# Substitutions in a minibinder against a Corynebacterium polyketide cyclase

Target, a polyketide cyclase from Corynebacterium: MTTTTPAGELARCGDATILTFRRELAHPIDDVWRTLTDPERTAAWIGPWSGDPGSGTIALTMSAEGDGPPQNVTIVECAEPSSLIVETPGPDDAEGWRLGVRLCEGNVDAAGGPTTALRFTQPIADPAAAADIGPGWHFYLDRFEAALDGRPADMDWDADYYPALKERYSAVTR

Starting binder, 71 residues: SKIEEEKIKKLEKLFKLYGKFFEEIILGEPDFDNKNDVKDFVDQMSSKEKELLKEILKKVGKLEKYEEFFQ

Modelled complex:
Amino acid sequence: MTTTTPAGELARCGDATILTFRRELAHPIDDVWRTLTDPERTAAWIGPWSGDPGSGTIALTMSAEGDGPPQNVTIVECAEPSSLIVETPGPDDAEGWRLGVRLCEGNVDAAGGPTTALRFTQPIADPAAAADIGPGWHFYLDRFEAALDGRPADMDWDADYYPALKERYSAVTR
Amino acid sequence: SKIEEEKIKKLEKLFKLYGKFFEEIILGEPDFDNKNDVKDFVDQMSSKEKELLKEILKKVGKLEKYEEFFQ
């Protein structure tokens, strides 16, 4: 994976900064949804999760960062196959992170195969934090695409993402 | 009412993330010249949260001002 994948954009909205990634994926929407939500699939790009989604909370282990303790993830909306909104404890705990993923069917690709448009969003209260958060989601979305393609998610954090992308996420695009 | 207060509390964390939006949309007279900011804010809400906000806005007589952003 290289740093040529689509970077996130930063826009102001009220007092917040919204981080948005847009990816065009050469896969049907149901495959993208399974890679986003199936714990055997998430293990390949972000980490396994456990628990009962019907309870409203699951436990996610972020395996790419070393096997730390599981993080509680609250499911705000899960509308298969198009919308997943979750909340996680952020580093500050008091505010938490709200993460949105929306999928829609895209145009067919050049080979006539189905595509999916993915939009990932996170509102960020402290715009200075975007320089640290943006490279993180860039890294995980590249790992997501690798998992979706059936490739190893072997991106090199220290070489290609942080601090390499920090400057790219240090200023609002507007 | 008690029901409206509980609905407002459920949205309070989301609105605090966006600063003045809670004060301007629910409590005050909004000064939004930038319609994209309002649209971006509503786009971050779940379907249930949008319905809750619409119910609150209807009760306080403001729904027509913001109806276009729920389309």
């Amino acid at each position: 994976m290289t740093t040529t994948t689509p970077a996130g954009e930063l826009a102001r909205c009220g007092d917040a900064t919204i981080l948005t990634f847009r990816r065009e994926l050469a896969h049907p929407i149901d495959d993208v949804w399974r890679t986003l939500t199936d714990p055997e699939r998430t293990a390949a790009w972000i980490g396994p999760w456990s628990g009962d989604p019907g309870s409203g909370t699951i436990a996610l282990t972020m395996s790419a960062e070393g096997d730390g303790p599981p993080q509680n993830v609250t499911i705000v909306e899960c509308a298969e196959p198009s919308s997943l909104i979750v909340e996680t404890p952020g580093p500050d705990d008091a505010e938490g992170w709200r993460l949105g993923v929306r999928l829609c069917e895209g145009n067919v690709d050049a080979a006539g195969g189905p595509t999916t448009a993915l939009r990932f969003t996170q509102p960020i209260a402290d715009p200075a934090a975007a320089a640290d958060i943006g490279p993180g989601w860039h890294f995980y979305l590249d790992r997501f695409e690798a998992a979706l393609d059936g490739r190893p998610a072997d991106m090199d954090w220290d070489a290609d993402y942080y601090p390499a992308l920090k400057e790219r996420y240090s200023a609002v695009t507007r | 009412s008690k029901i409206e207060e509980e609905k407002i509390k459920k949205l309070e964390k989301l609105f605090k993330l966006y600063g003045k939006f809670f004060e301007e949309i629910i409590l005050g007279e909004p000064d939004f010249d930038n319609k994209n900011d309002v649209k971006d804010f509503v786009d971050q809400m779940s379907s249930k949260e949008k319905e809750l906000l619409k119910e609150i806005l209807k009760k306080v007589g403001k729904l027509e001002k913001y109806e276009e952003f729920f389309q």

The site lay mainly on the target's strands, where Cys13, Ala16, Ile18 and Pro123 offered nonpolar surface and Glu77, Arg98, Arg102 and Thr121 offered polar groups. The binder met it with its first two helices, a loop and the start of helix 3. Every structure and outcome described here was computed, not measured. Each candidate was built on, and compared with, the best design so far, called the incumbent.

## Q44I/S47T

Binder Gln44, in helix 2, lay against target Ile18 and hydrogen-bonded to Thr121 and, through backbone, Arg98. Binder Ser47, in helix 3, hydrogen-bonded to target Glu77. Q44I/S47T was expected to strengthen the complex, and the candidate became the incumbent.

Ile44 kept the backbone bond and packed against target Ile18, Thr121 and Pro123, while Thr47 preserved the bonds to Glu77. Binder Lys13 gained a salt bridge to target Glu87, and binder Tyr18 left Pro123. Broader nonpolar packing plausibly helped, although neither substitution was tested alone.

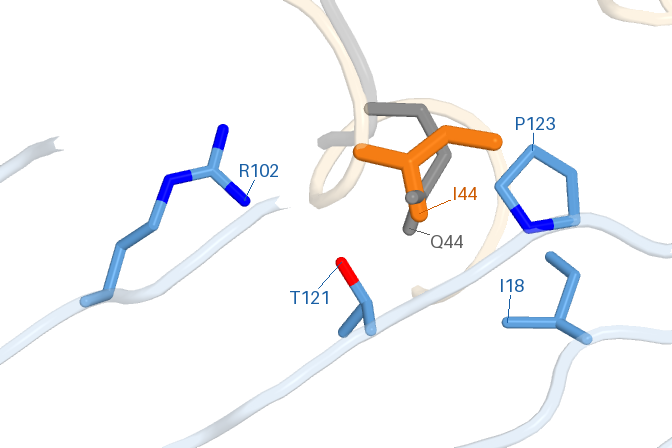
Q44I beside target Ile18, Arg102, Thr121 and Pro123, with the old side chain gray, the new one orange and target residues blue. Only one of the repeated predictions is pictured each time, with dashes for its possible hydrogen bonds; only those that persist from model to model count as bonds in the text.

## D37Q/D40P/I44W/S46Y

In binder helix 2, Asp37 touched target Cys13, Asp40 formed a salt bridge with Arg174, and Ile44 covered the Ile18 patch. Binder loop residue Ser46 rested on target Glu77. Per the model, these substitutions probably impaired recognition severely.

No reliable binding mode emerged, and the candidate was dropped. Proline may have disrupted the helix, or the aromatic rings may have been too bulky.

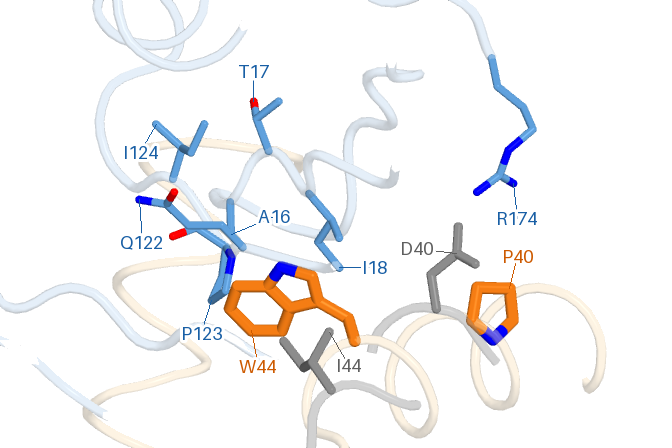
I44W and D40P, overlaid on the incumbent's pose, near target Ile18, Pro123 and Arg174.

## F21Y/D40N/F41L/E49R

Binder Phe21 (helix 1) and Phe41 (helix 2) both touched target Cys13, with Phe21 also reaching Gly14. Binder Asp40 and Glu49 (helix 3) paired with target Arg174 and Arg98, respectively. The predicted effect of the substitutions was much weaker binding.

The model could not place this binder with confidence. Setting a positive charge opposite target Arg98 was one plausible cause among several.

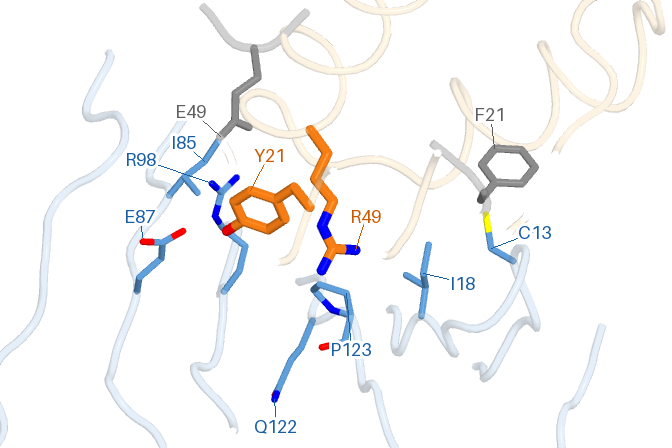
F21Y and E49R, overlaid on the incumbent's pose, near target Cys13, Glu87 and Arg98.

## K20R/F21L/F41N/S46D

Binder Lys20, in helix 1, lay against target Asp15; the binder's Phe21 and Phe41 contacted Cys13, and its Ser46 contacted Glu77. With these substitutions, the binder was predicted to fall far short of the incumbent.

Its placement was uncertain. Removing both rings may have stripped away nonpolar packing, and Asp46 could have repelled target Glu77.

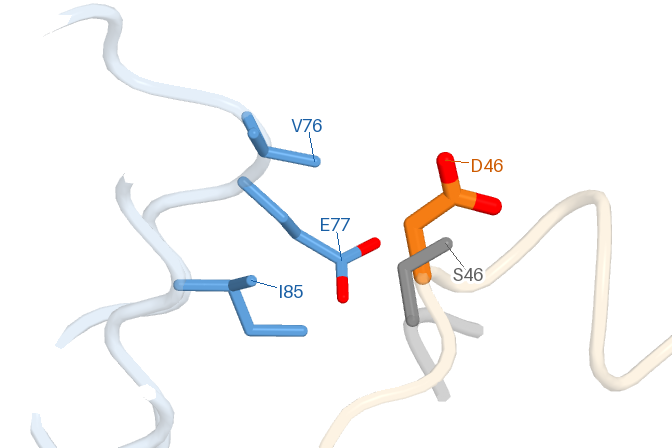
S46D with target Val76, Glu77 and Ile85.

## E49I

Binder Glu49 formed a salt bridge with target Arg98. The prediction for replacing it alone was a major setback.

No dependable complex was obtained. Isoleucine cannot pair with arginine, suggesting that the acidic group helped anchor the binder.

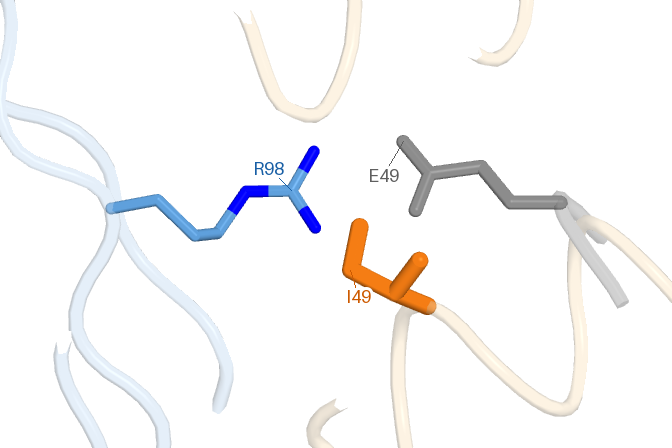
E49I, overlaid on the incumbent's pose, opposite target Arg98.

## L17W

Binder Leu17, in helix 1, only grazed target Arg98 and Pro123. L17W was predicted to leave the binder about as sticky as before, and it was not retained.

Trp17 spread across target Glu95, Gly96, Trp97 and Arg98, but the binder shifted. Its Lys20 reached target Ala16 and its Glu24 reached Cys13 and Gly14, while its Met45 lost a backbone bond to Arg102 and its Ser46 left Glu77. Gains and losses apparently cancelled.

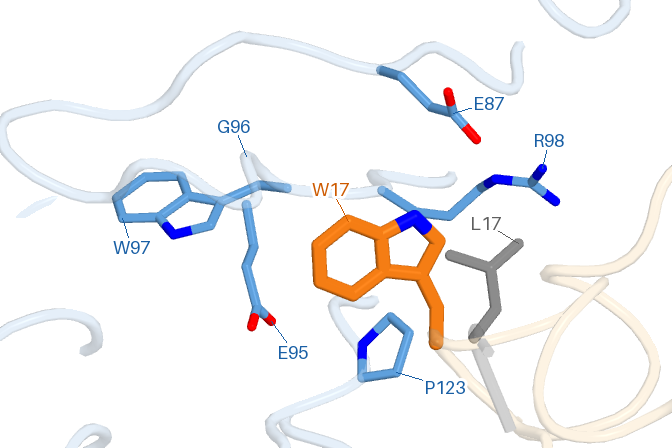
L17W with target Glu87, Glu95, Gly96, Trp97, Arg98 and Pro123.

## G19N/S46Q

Binder Gly19, in helix 1, had no stable target contact, whereas Ser46 touched target Glu77. G19N/S46Q was expected to weaken the complex greatly.

The binding mode was unresolved. Glutamine may have fitted the loop poorly, or Asn19 may have disturbed the binder's own packing.

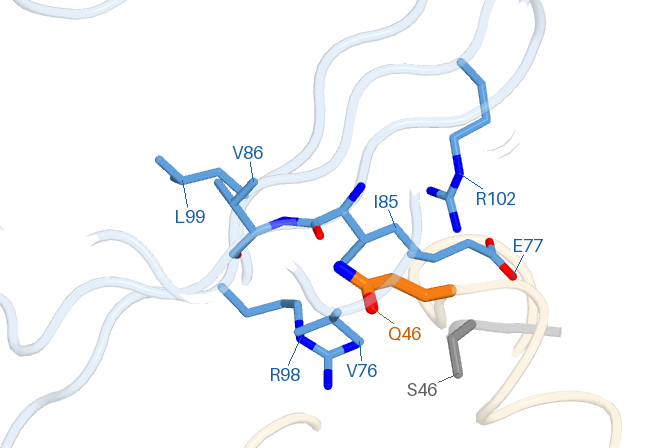
S46Q, overlaid on the incumbent's pose, near target Val76, Glu77 and Ile85.

## K13R/S46L

Binder Lys13, in helix 1, paired with target Glu87 but also sat near the like-charged Arg98. Binder Ser46 again started against target Glu77. According to the model, the pair probably damaged recognition badly.

No credible docking arrangement appeared. Arginine preserved the charge, which cast some suspicion on the loss of serine without isolating it.

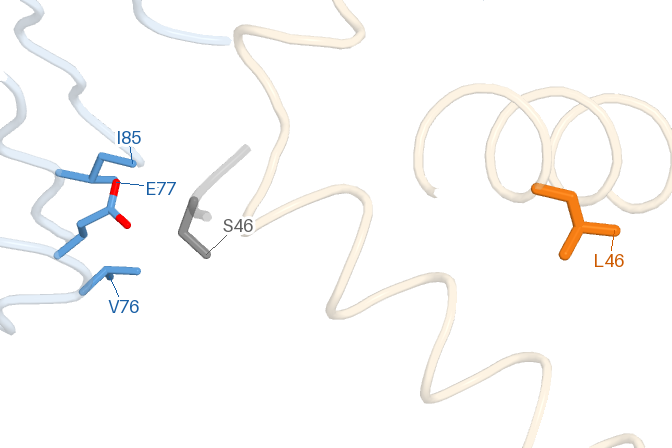
S46L, overlaid on the incumbent's pose, near target Val76, Glu77 and Ile85.

## F41W/E49Y

Binder Phe41 contacted target Cys13, and binder Glu49 paired with target Arg98. The expected result of F41W/E49Y was far weaker binding.

The model found no trustworthy placement. Losing the salt bridge could have sufficed, as with E49I, so the effect of Trp41 remained unknown.

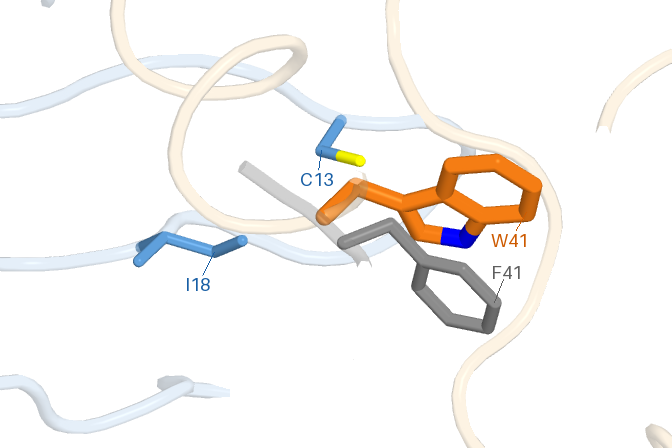
F41W, overlaid on the incumbent's pose, near target Cys13 and Ile18.

## K10I/L17W/D40F/I44T

In binder helix 1, Lys10 made no lasting target contact and Leu17 skimmed target Arg98 and Pro123. Binder Asp40 paired with target Arg174, and Ile44 covered Ile18, Thr121 and Pro123. This candidate was predicted to outbind the incumbent, and replaced it.

Trp17 now hydrogen-bonded to target Glu87 and lay along Gly96, Trp97 and Arg98. Phe40 packed against target Ala11, Cys13 and Arg174. Thr44 kept its predecessor's packing partners but lost the backbone bond to Arg98, and Ile10 stayed off the target. Binder Phe41 gained target Ala16 and Ile18, while binder Phe21 left Cys13. Wider aromatic coverage probably helped, though no single substitution could be credited.

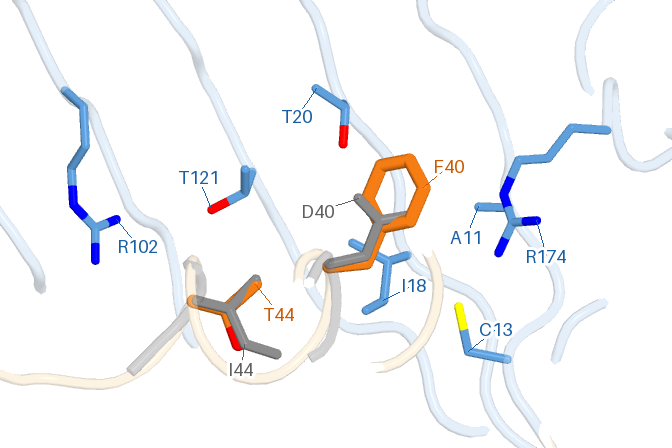
I44T and D40F with target Ala11, Cys13, Ile18, Thr121 and Arg174.

## W17Y/Y18Q/K20N/D37E

Binder Trp17 and Tyr18 hydrogen-bonded to target Glu87 and Arg98, respectively. Binder Lys20 touched target Asp15, and binder Asp37 touched Cys13 and paired with Arg174. The computed outcome was a large step backward.

The candidate had no well-defined position on the target. Shrinking neighboring aromatic side chains may have cost helix 1 its hold.

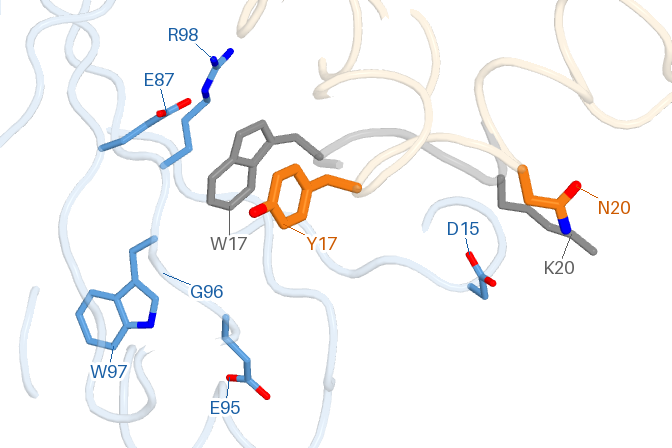
W17Y and K20N, overlaid on the incumbent's pose, near target Asp15, Glu87, Trp97 and Arg98.

## P30V

Binder Pro30, in the loop after helix 1, had no persistent target contact. P30V was predicted to make the binder stickier, and was carried forward.

Val30 likewise stayed clear of the target. Binder Tyr18 regained target Pro123, and binder Lys20 reached Ala16 and hydrogen-bonded to the Ala125 backbone. The binder's Phe40, Thr44 and Ser46 lost packing against target Arg174, Pro123 and Glu77, respectively. The benefit seemed indirect, perhaps because a less constrained loop let the helices reseat.

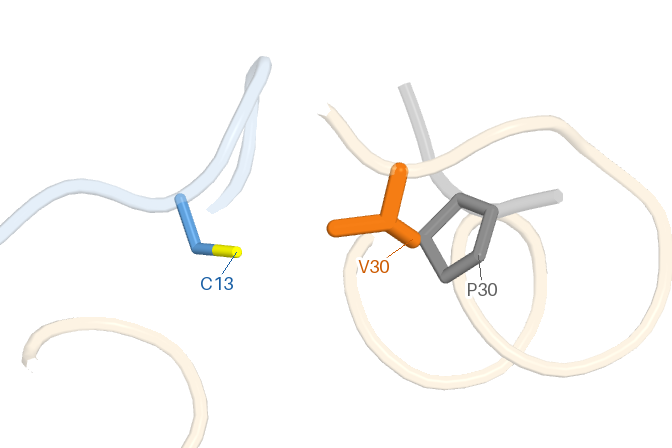
P30V with target Cys13.

## E29K

Binder Glu29, in the same loop, did not steadily engage the target. E29K was expected to leave the complex essentially unchanged, and the incumbent stayed.

Lys29 also made no stable contact, although binder Val30 now touched target Cys13. Distance from the target probably made the charge reversal tolerable.

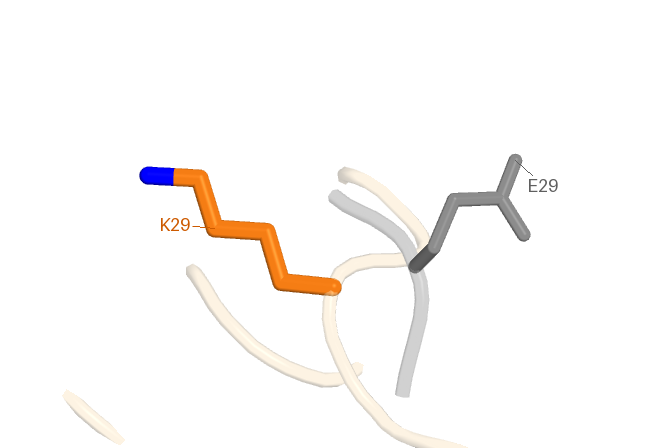
E29K, with no target residue close enough to be drawn.

## Y18M/F40L/F41H/S46G

Binder Tyr18 rested on target Pro123. Binder Phe40 covered target Ala11, Ile18, Thr20 and Arg119, while Phe41 spanned Ala11 to Cys13 and Ala16 to Ile18. Binder Ser46 only brushed the target around Glu77. Per the model, recognition probably suffered heavily.

No convincing complex formed. Smaller or more polar replacements may have left the nonpolar strand surface poorly covered, and glycine may have loosened the loop.

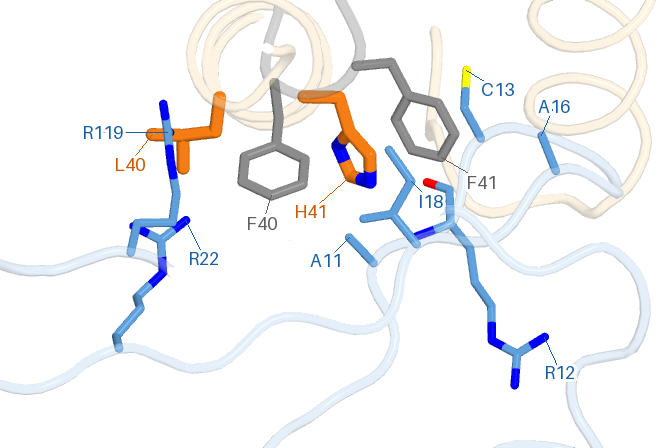
F41H and F40L, overlaid on the incumbent's pose, near target Ala11, Cys13, Ile18 and Arg119.

## W17A

Binder Trp17 hydrogen-bonded to target Glu87 and lay across Gly96, Trp97 and Arg98. The predicted effect of W17A was much weaker binding.

Ala17 merely grazed target Pro123. Binder Lys16 lost target Glu95 and binder Lys20 lost Ala16; new contacts, including a salt bridge from binder Asp43 to target Arg119, apparently did not compensate. Although it had brought no clear gain over leucine on its own, tryptophan appeared to support helix 1 here as alanine could not.

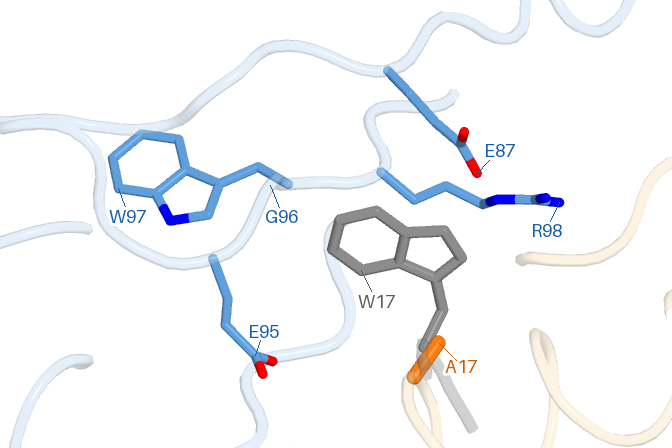
W17A with target Glu87, Glu95, Gly96, Trp97 and Arg98.

## Final design and target preferences

The best design was the P30V candidate, carrying K10I/L17W/P30V/D40F/Q44T/S47T relative to the start. It was predicted to bind far better than the starting binder, with a confidently modelled interface.

Final sequence: SKIEEEKIKILEKLFKWYGKFFEEIILGEVDFDNKNDVKFFVDTMSTKEKELLKEILKKVGKLEKYEEFFQ

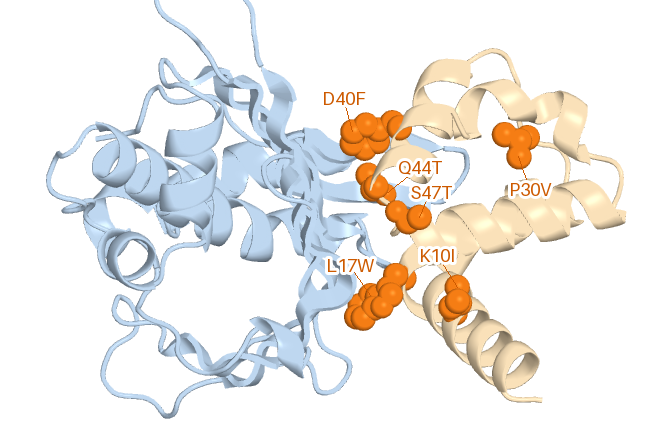
The final complex, with the target pale blue, the binder pale orange and side chains differing from the start as orange spheres.

The predictions favored tryptophan at binder position 17, against target Glu87 and Gly96 to Arg98, and an acidic residue at 49, opposite Arg98. Single substitutions supported these positions most directly, along with valine over proline at 30, outside the interface.

With less certainty, they favored phenylalanines at binder positions 40 and 41 over the target's Ala11 to Ile18 surface, a compact branched residue at 44 against Ile18 and Thr121, and a hydroxyl at 47 for Glu77. Binder lysines 13, 16 and 20 complemented target Glu87, Glu95 and Asp15.

The predictions argued against removing the charge at binder position 49 or truncating Trp17. Every candidate that replaced binder Ser46 or Phe41 also fared poorly in the model, but always alongside other substitutions, so keeping those residues remained a precaution.